The target is bacterial peptide deformylase.

Target sequence: MAVRPIVIYGDPVLREVSEKVENFDKELKNLVSNMVDTLKEAQGLGLAAVQIGVTKRVFIVDLSAVDITEKLRIFVNPEILDTSDESEYEEGCLSFPGIYQKITRPGKVKIKAFDIDGNAFELDITGLAARAILHEYDHLDGELFIDHMSTMTKTMLKGRLKKLQTTS

Starting minibinder sequence: MTEAEAVRVIREKLRRLKRMGLPPLAADREKVRINREILEYLVENFPFELVRRLMIEELGPGQFVDDLDDVRRRAAARARR

The predicted pose of the binder on its target:
């Protein structure tokens, strides 16, 4: 188990569509352990496996930051069942250091997934937790939060985004 | 505690939220957590409609108020368990 380098915008891997996890085995457990260590070191709220260079359909979100009765949750092979209640919220991303922007996305989500042991679960979630889940889910399809930005906002950030691309 | 004292405490917390600004989701876990703790404290210790009204006065309608409403919904759900 180890902290891994976080992939920064500009690396083409962030645009790849991640593959389903076929086996709930030691390799999966090692992946998630590395993701948890990496997320804790970075003090982030969520992380997708592709952000440490692994194109598997796994993400984690530390829901305890949003609700103290919650815990860090692991989503393997997630499927979005429903979304609603679009709103704006300021987002950032560990793959985009120093970039923060208001993003419109649903504030309510119904999701099913498997935990690390292959047990199915469903969640019906609202608020910041829903947005965090959708943010990480997008990574699995190569979609980045900057894709939600207006053309004007992208233009204003062009120099900073280009700088990230040249250092990756 | 008198109403005047409650208003002073609530406004102090709201001004802290204003100074911190909106937490950037996904990238700053600690800022998200601290904002949630302040909101939870307000919901737990003061009449909700007073907190909500003062929040609109200090911070305006919008994302902070949405977060406050979410915190209240989650607290009510926990209490029913």
């Amino acid at each position: 188990m180890a902290v891994r380098p976080i992939v920064i915008y500009g690396d083409p891997v962030l645009r790849e569509v991640s593959e389903k996890v076929e086996n709930f085995d030691k390799e999966l457990k090692n992946l998630v352990s590395n993701m948890v260590d990496t997320l804790k070191e970075a003090q982030g709220l969520g992380l997708a496996a592709v952000q440490i260079g692994v194109t598997k359909r796994v993400f984690i979100v530390d829901l305890s930051a949003v609700d103290i009765t919650e815990k860090l949750r692991i989503f393997v092979n997630p499927e979005i069942l429903d979304t609603s209640d679009e709103s704006e919220y300021e987002e950032g991303c560990l793959s985009f250091p120093g970039i923060y922007q208001k993003i419109t996305r649903p504030g309510k989500v119904k999701i099913k997934a498997f935990d690390i042991d292959g047990n199915a679960f469903e969640l019906d979630i609202t608020g910041l937790a829903a947005r965090a889940i959708l943010h990480e889910y997008d990574h699995l399809d190569g979609e980045l939060f900057i894709d939600h930005m207006s053309t004007m906002t992208k233009t204003m950030l062009k120099g900073r985004l280009k700088k990230l691309q040249t250092t990756s | 505690m008198t109403e005047a004292e409650a208003v002073r405490v609530i406004r102090e917390k709201l001004r802290r939220l204003k100074r911190m600004g909106l937490p950037p989701l996904a990238a700053d876990r600690e800022k998200v957590r601290i904002n949630r703790e302040i909101l939870e404290y307000l919901v737990e210790n003061f009449p909700f409609e007073l907190v909500r009204r003062l929040m609109i006065e200090e911070l305006g309608p919008g994302q902070f108020v949405d977060d406050l409403d979410d915190v209240r919904r989650r607290a009510a759900a926990r209490a029913r368990r």

All structures and outcomes here are computed predictions rather than measurements, and real binding may differ.

## Variant 1: L25G

What happens when the binder's loop residue L25 becomes glycine?

Result: L25G is predicted to bind better than the starting design and is carried forward. The starting design has no reliable placement on the target, so there are no earlier contacts to compare. G25 only grazes target L45, E90, E91 and L128, which suggests that the benefit comes from removing bulk or letting the loop bend more freely.

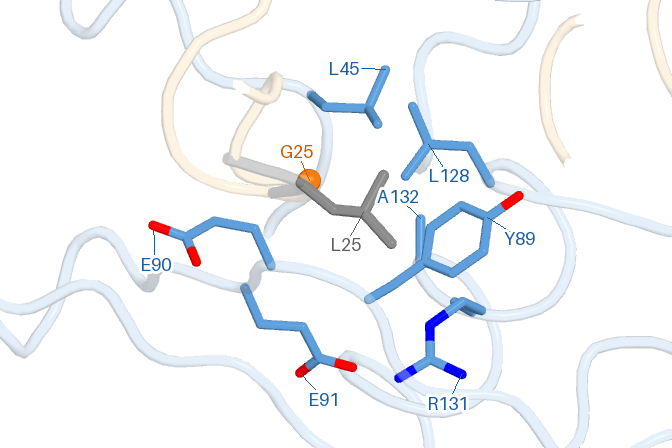
L25G near target L45, E90, E91 and L128, with the old side chain in gray, the new residue in orange and target residues in blue. Dashes in these pictures mark polar contacts in a single prediction; some don't hold up in repeat predictions, and the text doesn't count them.

## Variant 2: R36F

How does phenylalanine compare with arginine at position 36, in the binder's helix 2?

Result: R36F is a far better predicted binder and becomes the best design so far. R36 hydrogen-bonds to the backbone of target S64 and A65 and rests against A65 and V66. F36 instead lies against target V66 and L128, nonpolar side chains that probably suit an aromatic ring more than a charged group. Elsewhere, binder D70 meets target T126, and binder R74 gains a hydrogen bond to the target's V66 backbone.

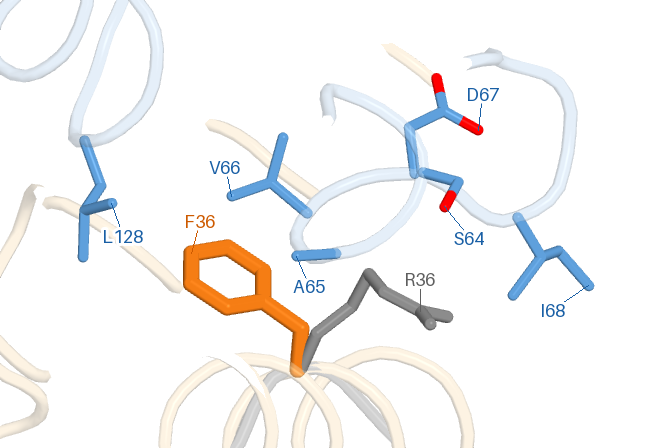
R36F beside target S64, A65, V66 and L128.

## Variant 3: V32I

What does one extra carbon do when V32 in helix 2 becomes isoleucine?

Result: V32I underperforms in silico, so valine stays. I32 keeps valine's contacts with target A65 and L128 and adds L45, but the binder's loop loses contacts with target E90, E91 and L128. The larger side chain may shift the binder at the loop's expense.

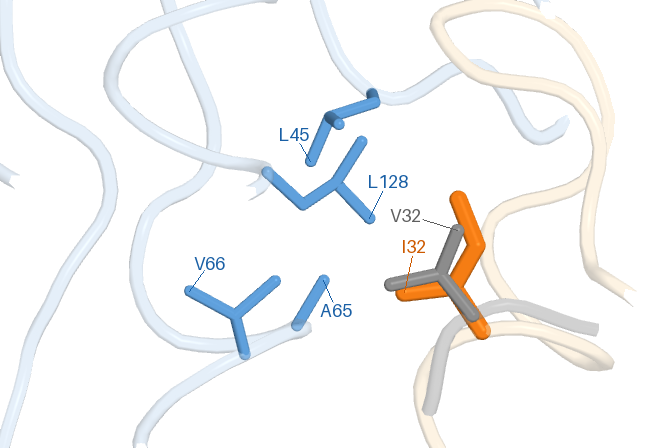
V32I among target L45, A65, V66 and L128.

## Variant 4: P24H, A27R, D28N

How does the binder fare with P24H, A27R and D28N together in its loop?

Result: This variant outperforms the best design so far in silico, and all three replacements are kept. Where P24 touches target E91 and Y100, H24 keeps Y100 and hydrogen-bonds to E90. A27 sits against target G92 and C93, whereas R27 hydrogen-bonds to the A42 backbone. D28 only skims target Q43 and L45, while N28 forms a backbone-to-backbone hydrogen bond with Q43. Binder A26 also gains contact with target C93 and L94. The new bonds plausibly anchor the loop, though no single replacement can be credited.

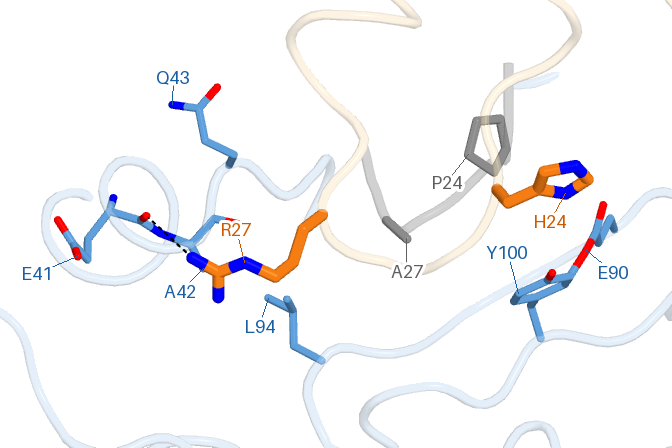
A27R and P24H with target A42, Q43, E90 and Y100, the old binder overlaid on the new pose.

## Variant 5: R33Y

What follows from putting tyrosine in place of R33 in helix 2?

Result: R33Y is predicted to bind far worse and is dropped. Both side chains touch target A65, but tyrosine lacks arginine's hydrogen bond to the target's S64 backbone. Binder H24 also loses its bond to target E90. A long, flexible donor seems to suit this stretch of target backbone more than a rigid ring does.

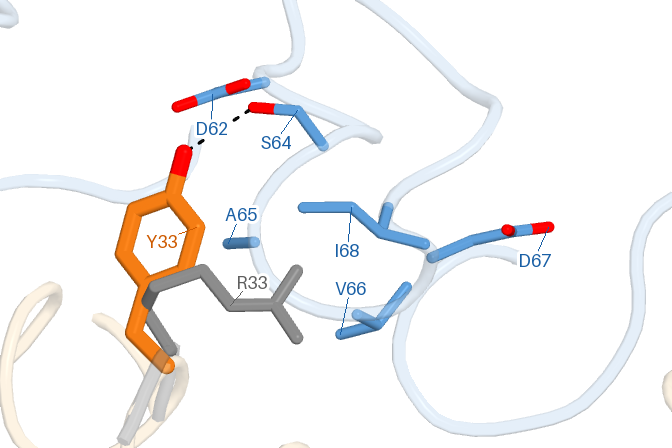
R33Y next to target D62, S64 and A65.

## Variant 6: R29K

How does lysine, which keeps the positive charge, compare with R29 in helix 2?

Result: R29K is a poorer predicted binder, and arginine remains. K29 retains the salt bridge to target D62 and the backbone bond with Q43, but loses arginine's hydrogen bond to S64 and its contact with L45. Charge alone appears insufficient, perhaps because arginine's broad guanidinium group can engage target D62 and S64 at once.

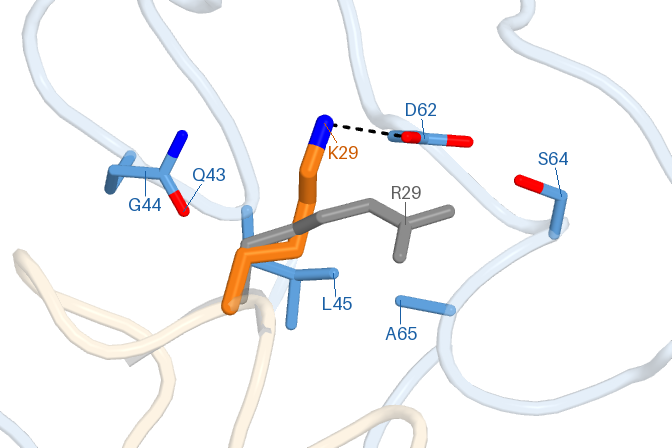
R29K with target Q43, L45, D62 and S64.

## Variant 7: A26W, R27N, F36L

What is the effect of A26W and R27N in the loop, combined with F36L in helix 2?

Result: The combination underperforms in silico by a wide margin and is set aside. Beforehand, binder A26 fits against target G92, C93 and L94, binder R27 bonds to the target's A42 backbone, and binder F36 covers target V66. The variant cannot be placed with confidence, so contacts cannot show which replacement is responsible.

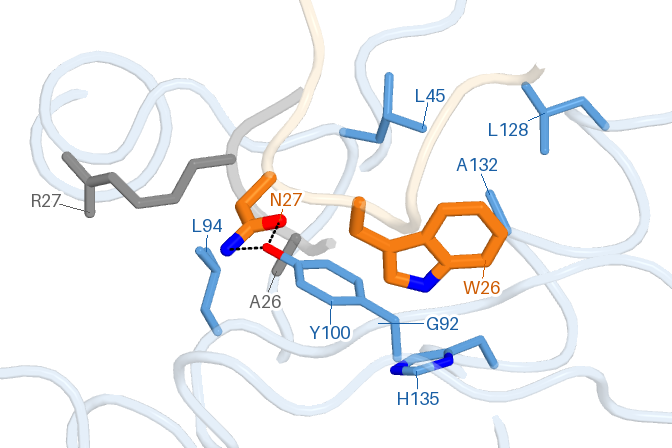
A26W and R27N with target L45, G92, L94 and Y100.

## Variant 8: R33W, Q63Y, R74S

What happens when R33W in helix 2 accompanies Q63Y and R74S in helix 4?

Result: The variant is predicted to bind far worse and is not kept. Its position on the target is uncertain. In the best design so far, binder Q63 touches target Y89, while the two arginines donate hydrogen bonds to the target backbone at S64 and V66. Binder R74 also pairs with the negative charge of target D67. Removing both arginines could loosen the hold on this segment, but the effects cannot be separated.

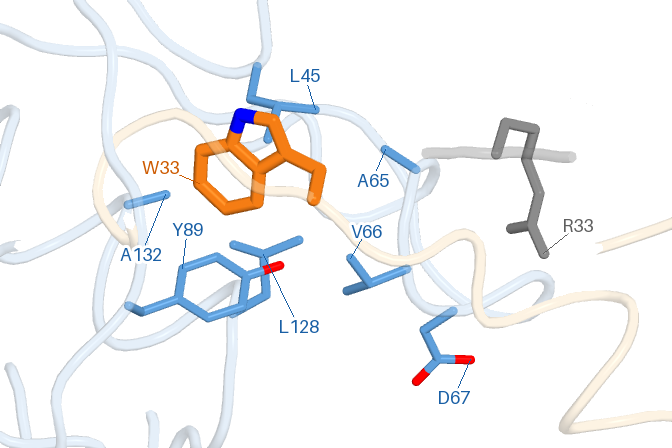
R33W near target A65, V66 and D67, the variant overlaid on the earlier design's pose.

## Variant 9: H24L, R27L, R29I

How do the nonpolar replacements H24L, R27L and R29I fare in the loop and adjoining helix?

Result: Together they give a far poorer predicted binder, and none is retained. L24 keeps target Y100 but loses the hydrogen bond to E90. L27 leaves target A42 for G92, C93, L94 and Y100. I29 keeps much of arginine's packing, without the salt bridge to target D62 or the hydrogen bond to S64. Nonpolar contact apparently does not make up for the lost polar bonds.

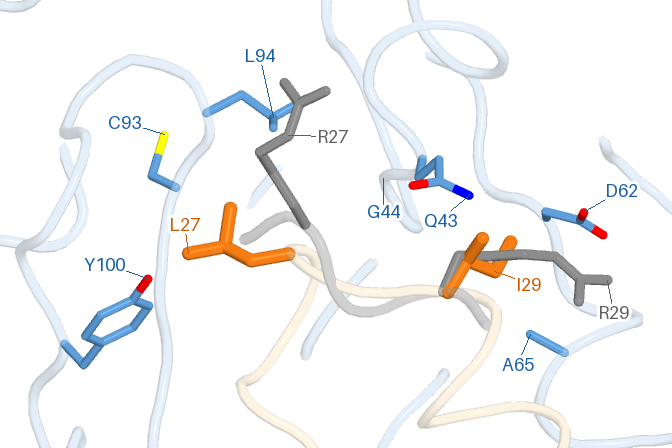
R29I and R27L with target Q43, D62, S64, L94 and Y100.

## Variant 10: N28F

What does an aromatic ring do in place of the loop's N28?

Result: N28F underperforms in silico, leaving asparagine in place. F28 leans on target L45, but the backbone bond that N28 makes with target Q43 disappears. So do binder A26's contacts with target C93 and L94, and binder R27's bond to target A42. Accommodating the ring probably shifts the loop, which is how a side chain can affect a backbone bond.

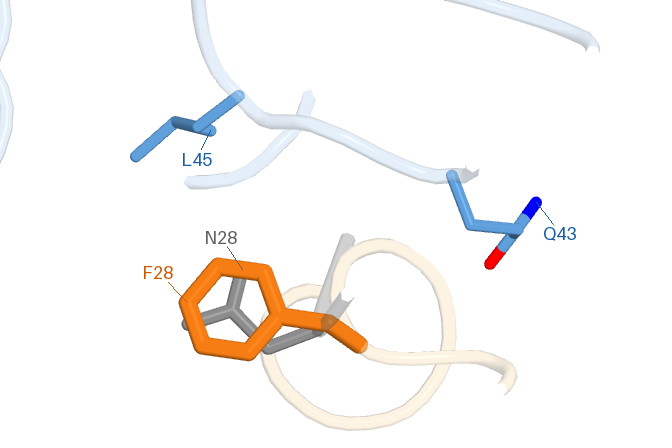
N28F beside target Q43 and L45.

## Variant 11: R29L, F36L, E40L

What comes of lining helix 2 with leucines through R29L, F36L and E40L?

Result: This design is predicted to bind far worse and is discarded. No dependable pose emerges. The replacements remove binder R29's polar group, which engages target D62 and S64, and the ring that covers target V66. They also remove binder E40, which hydrogen-bonds to the target's I68 backbone but lies near the like charge of target D67. Any relief of that repulsion seems to be outweighed.

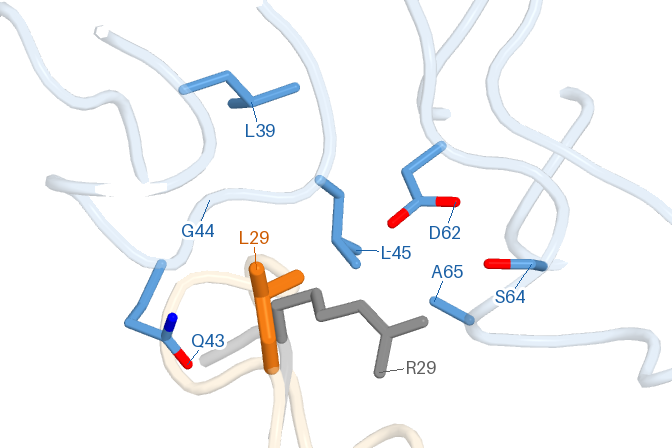
R29L with target Q43, D62 and S64, the variant superimposed on the earlier design's pose.

## Variant 12: R33Y, F36Y, R74L

How does the binder respond to R33Y and F36Y in helix 2, plus R74L in helix 4?

Result: It is a far poorer predicted binder, so the best design so far stands. Y33 loses arginine's backbone bond to target S64 and hardly reaches the surface. Y36 keeps target V66 and adds L128. L74 still touches target D67 but forms neither the salt bridge to it nor the hydrogen bond to V66. R33Y causes a large setback alone, so the cost of the other two remains unclear.

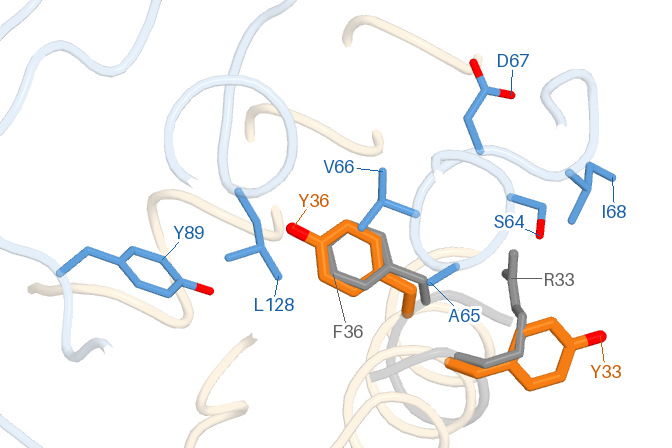
R33Y and F36Y near target S64, A65, V66 and L128.

## Variant 13: A26F

What happens when the loop's small A26 grows into phenylalanine?

Result: A26F is predicted to bind worse, and alanine stays. F26 keeps target G92, exchanges C93 and L94 for E91, L128, R131, A132 and H135, and makes a backbone bond with L45. Meanwhile, binder R27 loses its hold on target A42. The ring's wider reach may not repay the rearrangement of the loop.

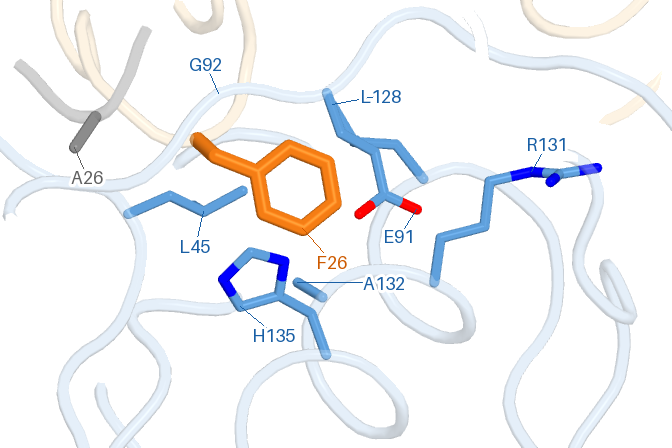
A26F with target L45, G92, L128 and H135, the old binder superimposed on the new pose.

## Variant 14: H24N

How does asparagine, another polar residue, compare with the loop's H24?

Result: H24N is a poorer predicted binder and is not carried forward. N24 touches target E91 and Y100 but lacks histidine's hydrogen bond to E90, and binder R27 comes away from target A42. Asparagine may be too short to make the same bond.

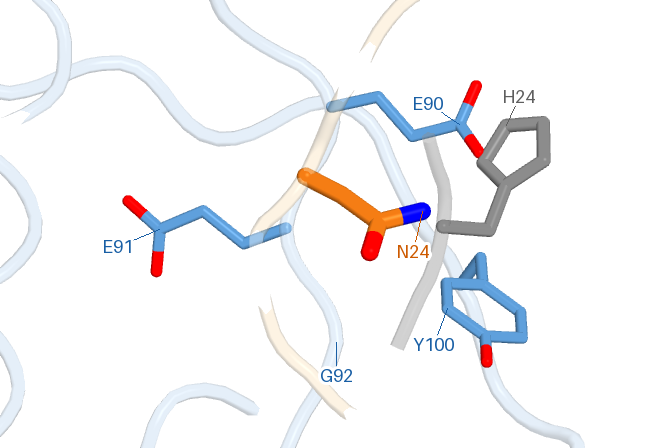
H24N with target E90, E91 and Y100, the old binder overlaid on the new pose.

## Variant 15: G25L, N28D, F36R

What is the effect of restoring three starting residues with G25L, N28D and F36R?

Result: The variant greatly underperforms in silico and is dropped. Like the starting design, it has no reliable placement, even though binder H24 and R27 remain. Bulk returns at position 25, a negative charge replaces the residue bonded to target Q43, and the ring against target V66 is gone. This agrees with the earlier gains from L25G and R36F, without isolating any one reversal.

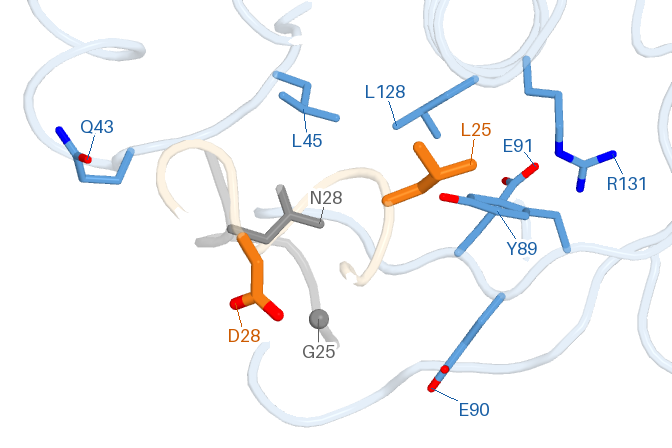
G25L and N28D near target Q43, L45 and E90, the variant overlaid on the earlier design's pose.

## Variant 16: R27E

What does reversing a loop charge with R27E do?

Result: R27E is predicted to bind worse, so arginine is retained. In place of arginine's bond to the target's A42 backbone, E27 hydrogen-bonds to target Y100 and makes a backbone bond with Q43. Binder H24 loses its bond to target E90, and binder R29 loses contact with target L45. These losses may outweigh the new bonds.

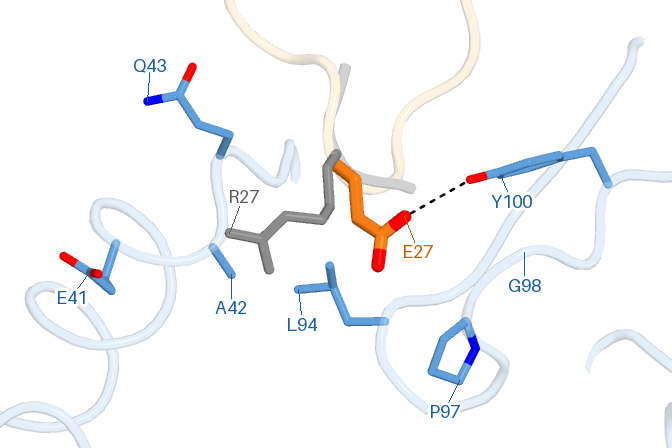
R27E among target E41, A42, Q43 and Y100.

## Variant 17: V32M

How does a long, flexible methionine fare in place of V32 in helix 2?

Result: V32M is a far poorer predicted binder and is not kept. M32 retains target L45 and L128 and trades A65 for V66, while binder R29 loses contact with target L45. Taken with V32I, this suggests limited room, although the modest contact changes do not explain the size of the drop.

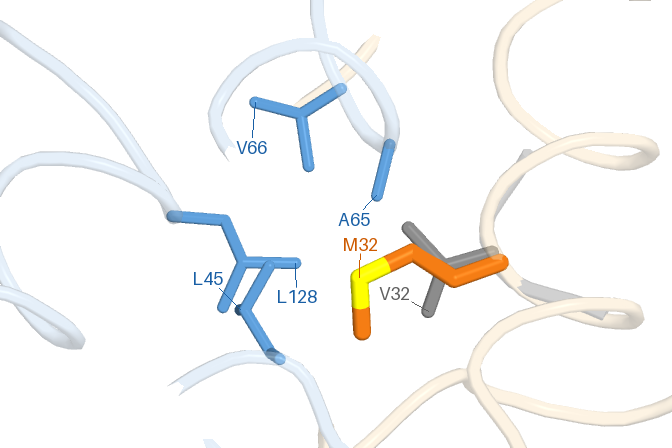
V32M among target L45, A65, V66 and L128.

## What this target wants from a binder

The best design overall is variant 4, which carries P24H, L25G, A27R, D28N and R36F and is predicted to bind far better than the start.

Final sequence: MTEAEAVRVIREKLRRLKRMGLPHGARNREKVRINFEILEYLVENFPFELVRRLMIEELGPGQFVDDLDDVRRRAAARARR

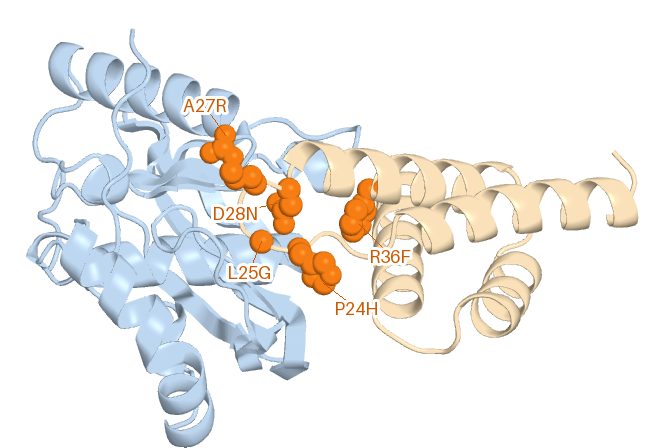
The whole final complex, with the target in pale blue, the binder in pale orange and side chains that differ from the start as orange spheres.

In the binder's loop, the predictions favor small residues flanked by hydrogen-bonding ones. Glycine is preferred to leucine at position 25, and alanine at 26 fits against target G92, C93 and L94. Around them, binder H24, R27 and N28 bond to target E90, A42 and Q43, respectively.

In helix 2, they favor arginine at 29 for target D62 and S64, and arginine at 33 for the S64 backbone. Nonpolar contact comes from a compact valine at 32, among target L45, A65 and L128, and phenylalanine at 36, against target V66. In helix 4, binder R74 and R78 form salt bridges with target D67, and binder D70 bonds to target T126, though none of these is tested alone.

The predictions argue against enlarging binder positions 25, 26 or 32, placing a ring at 28 or 33, making 27 acidic, or substituting even lysine at 29. They favor preserving the polar bonds over trading them for more hydrophobic contact.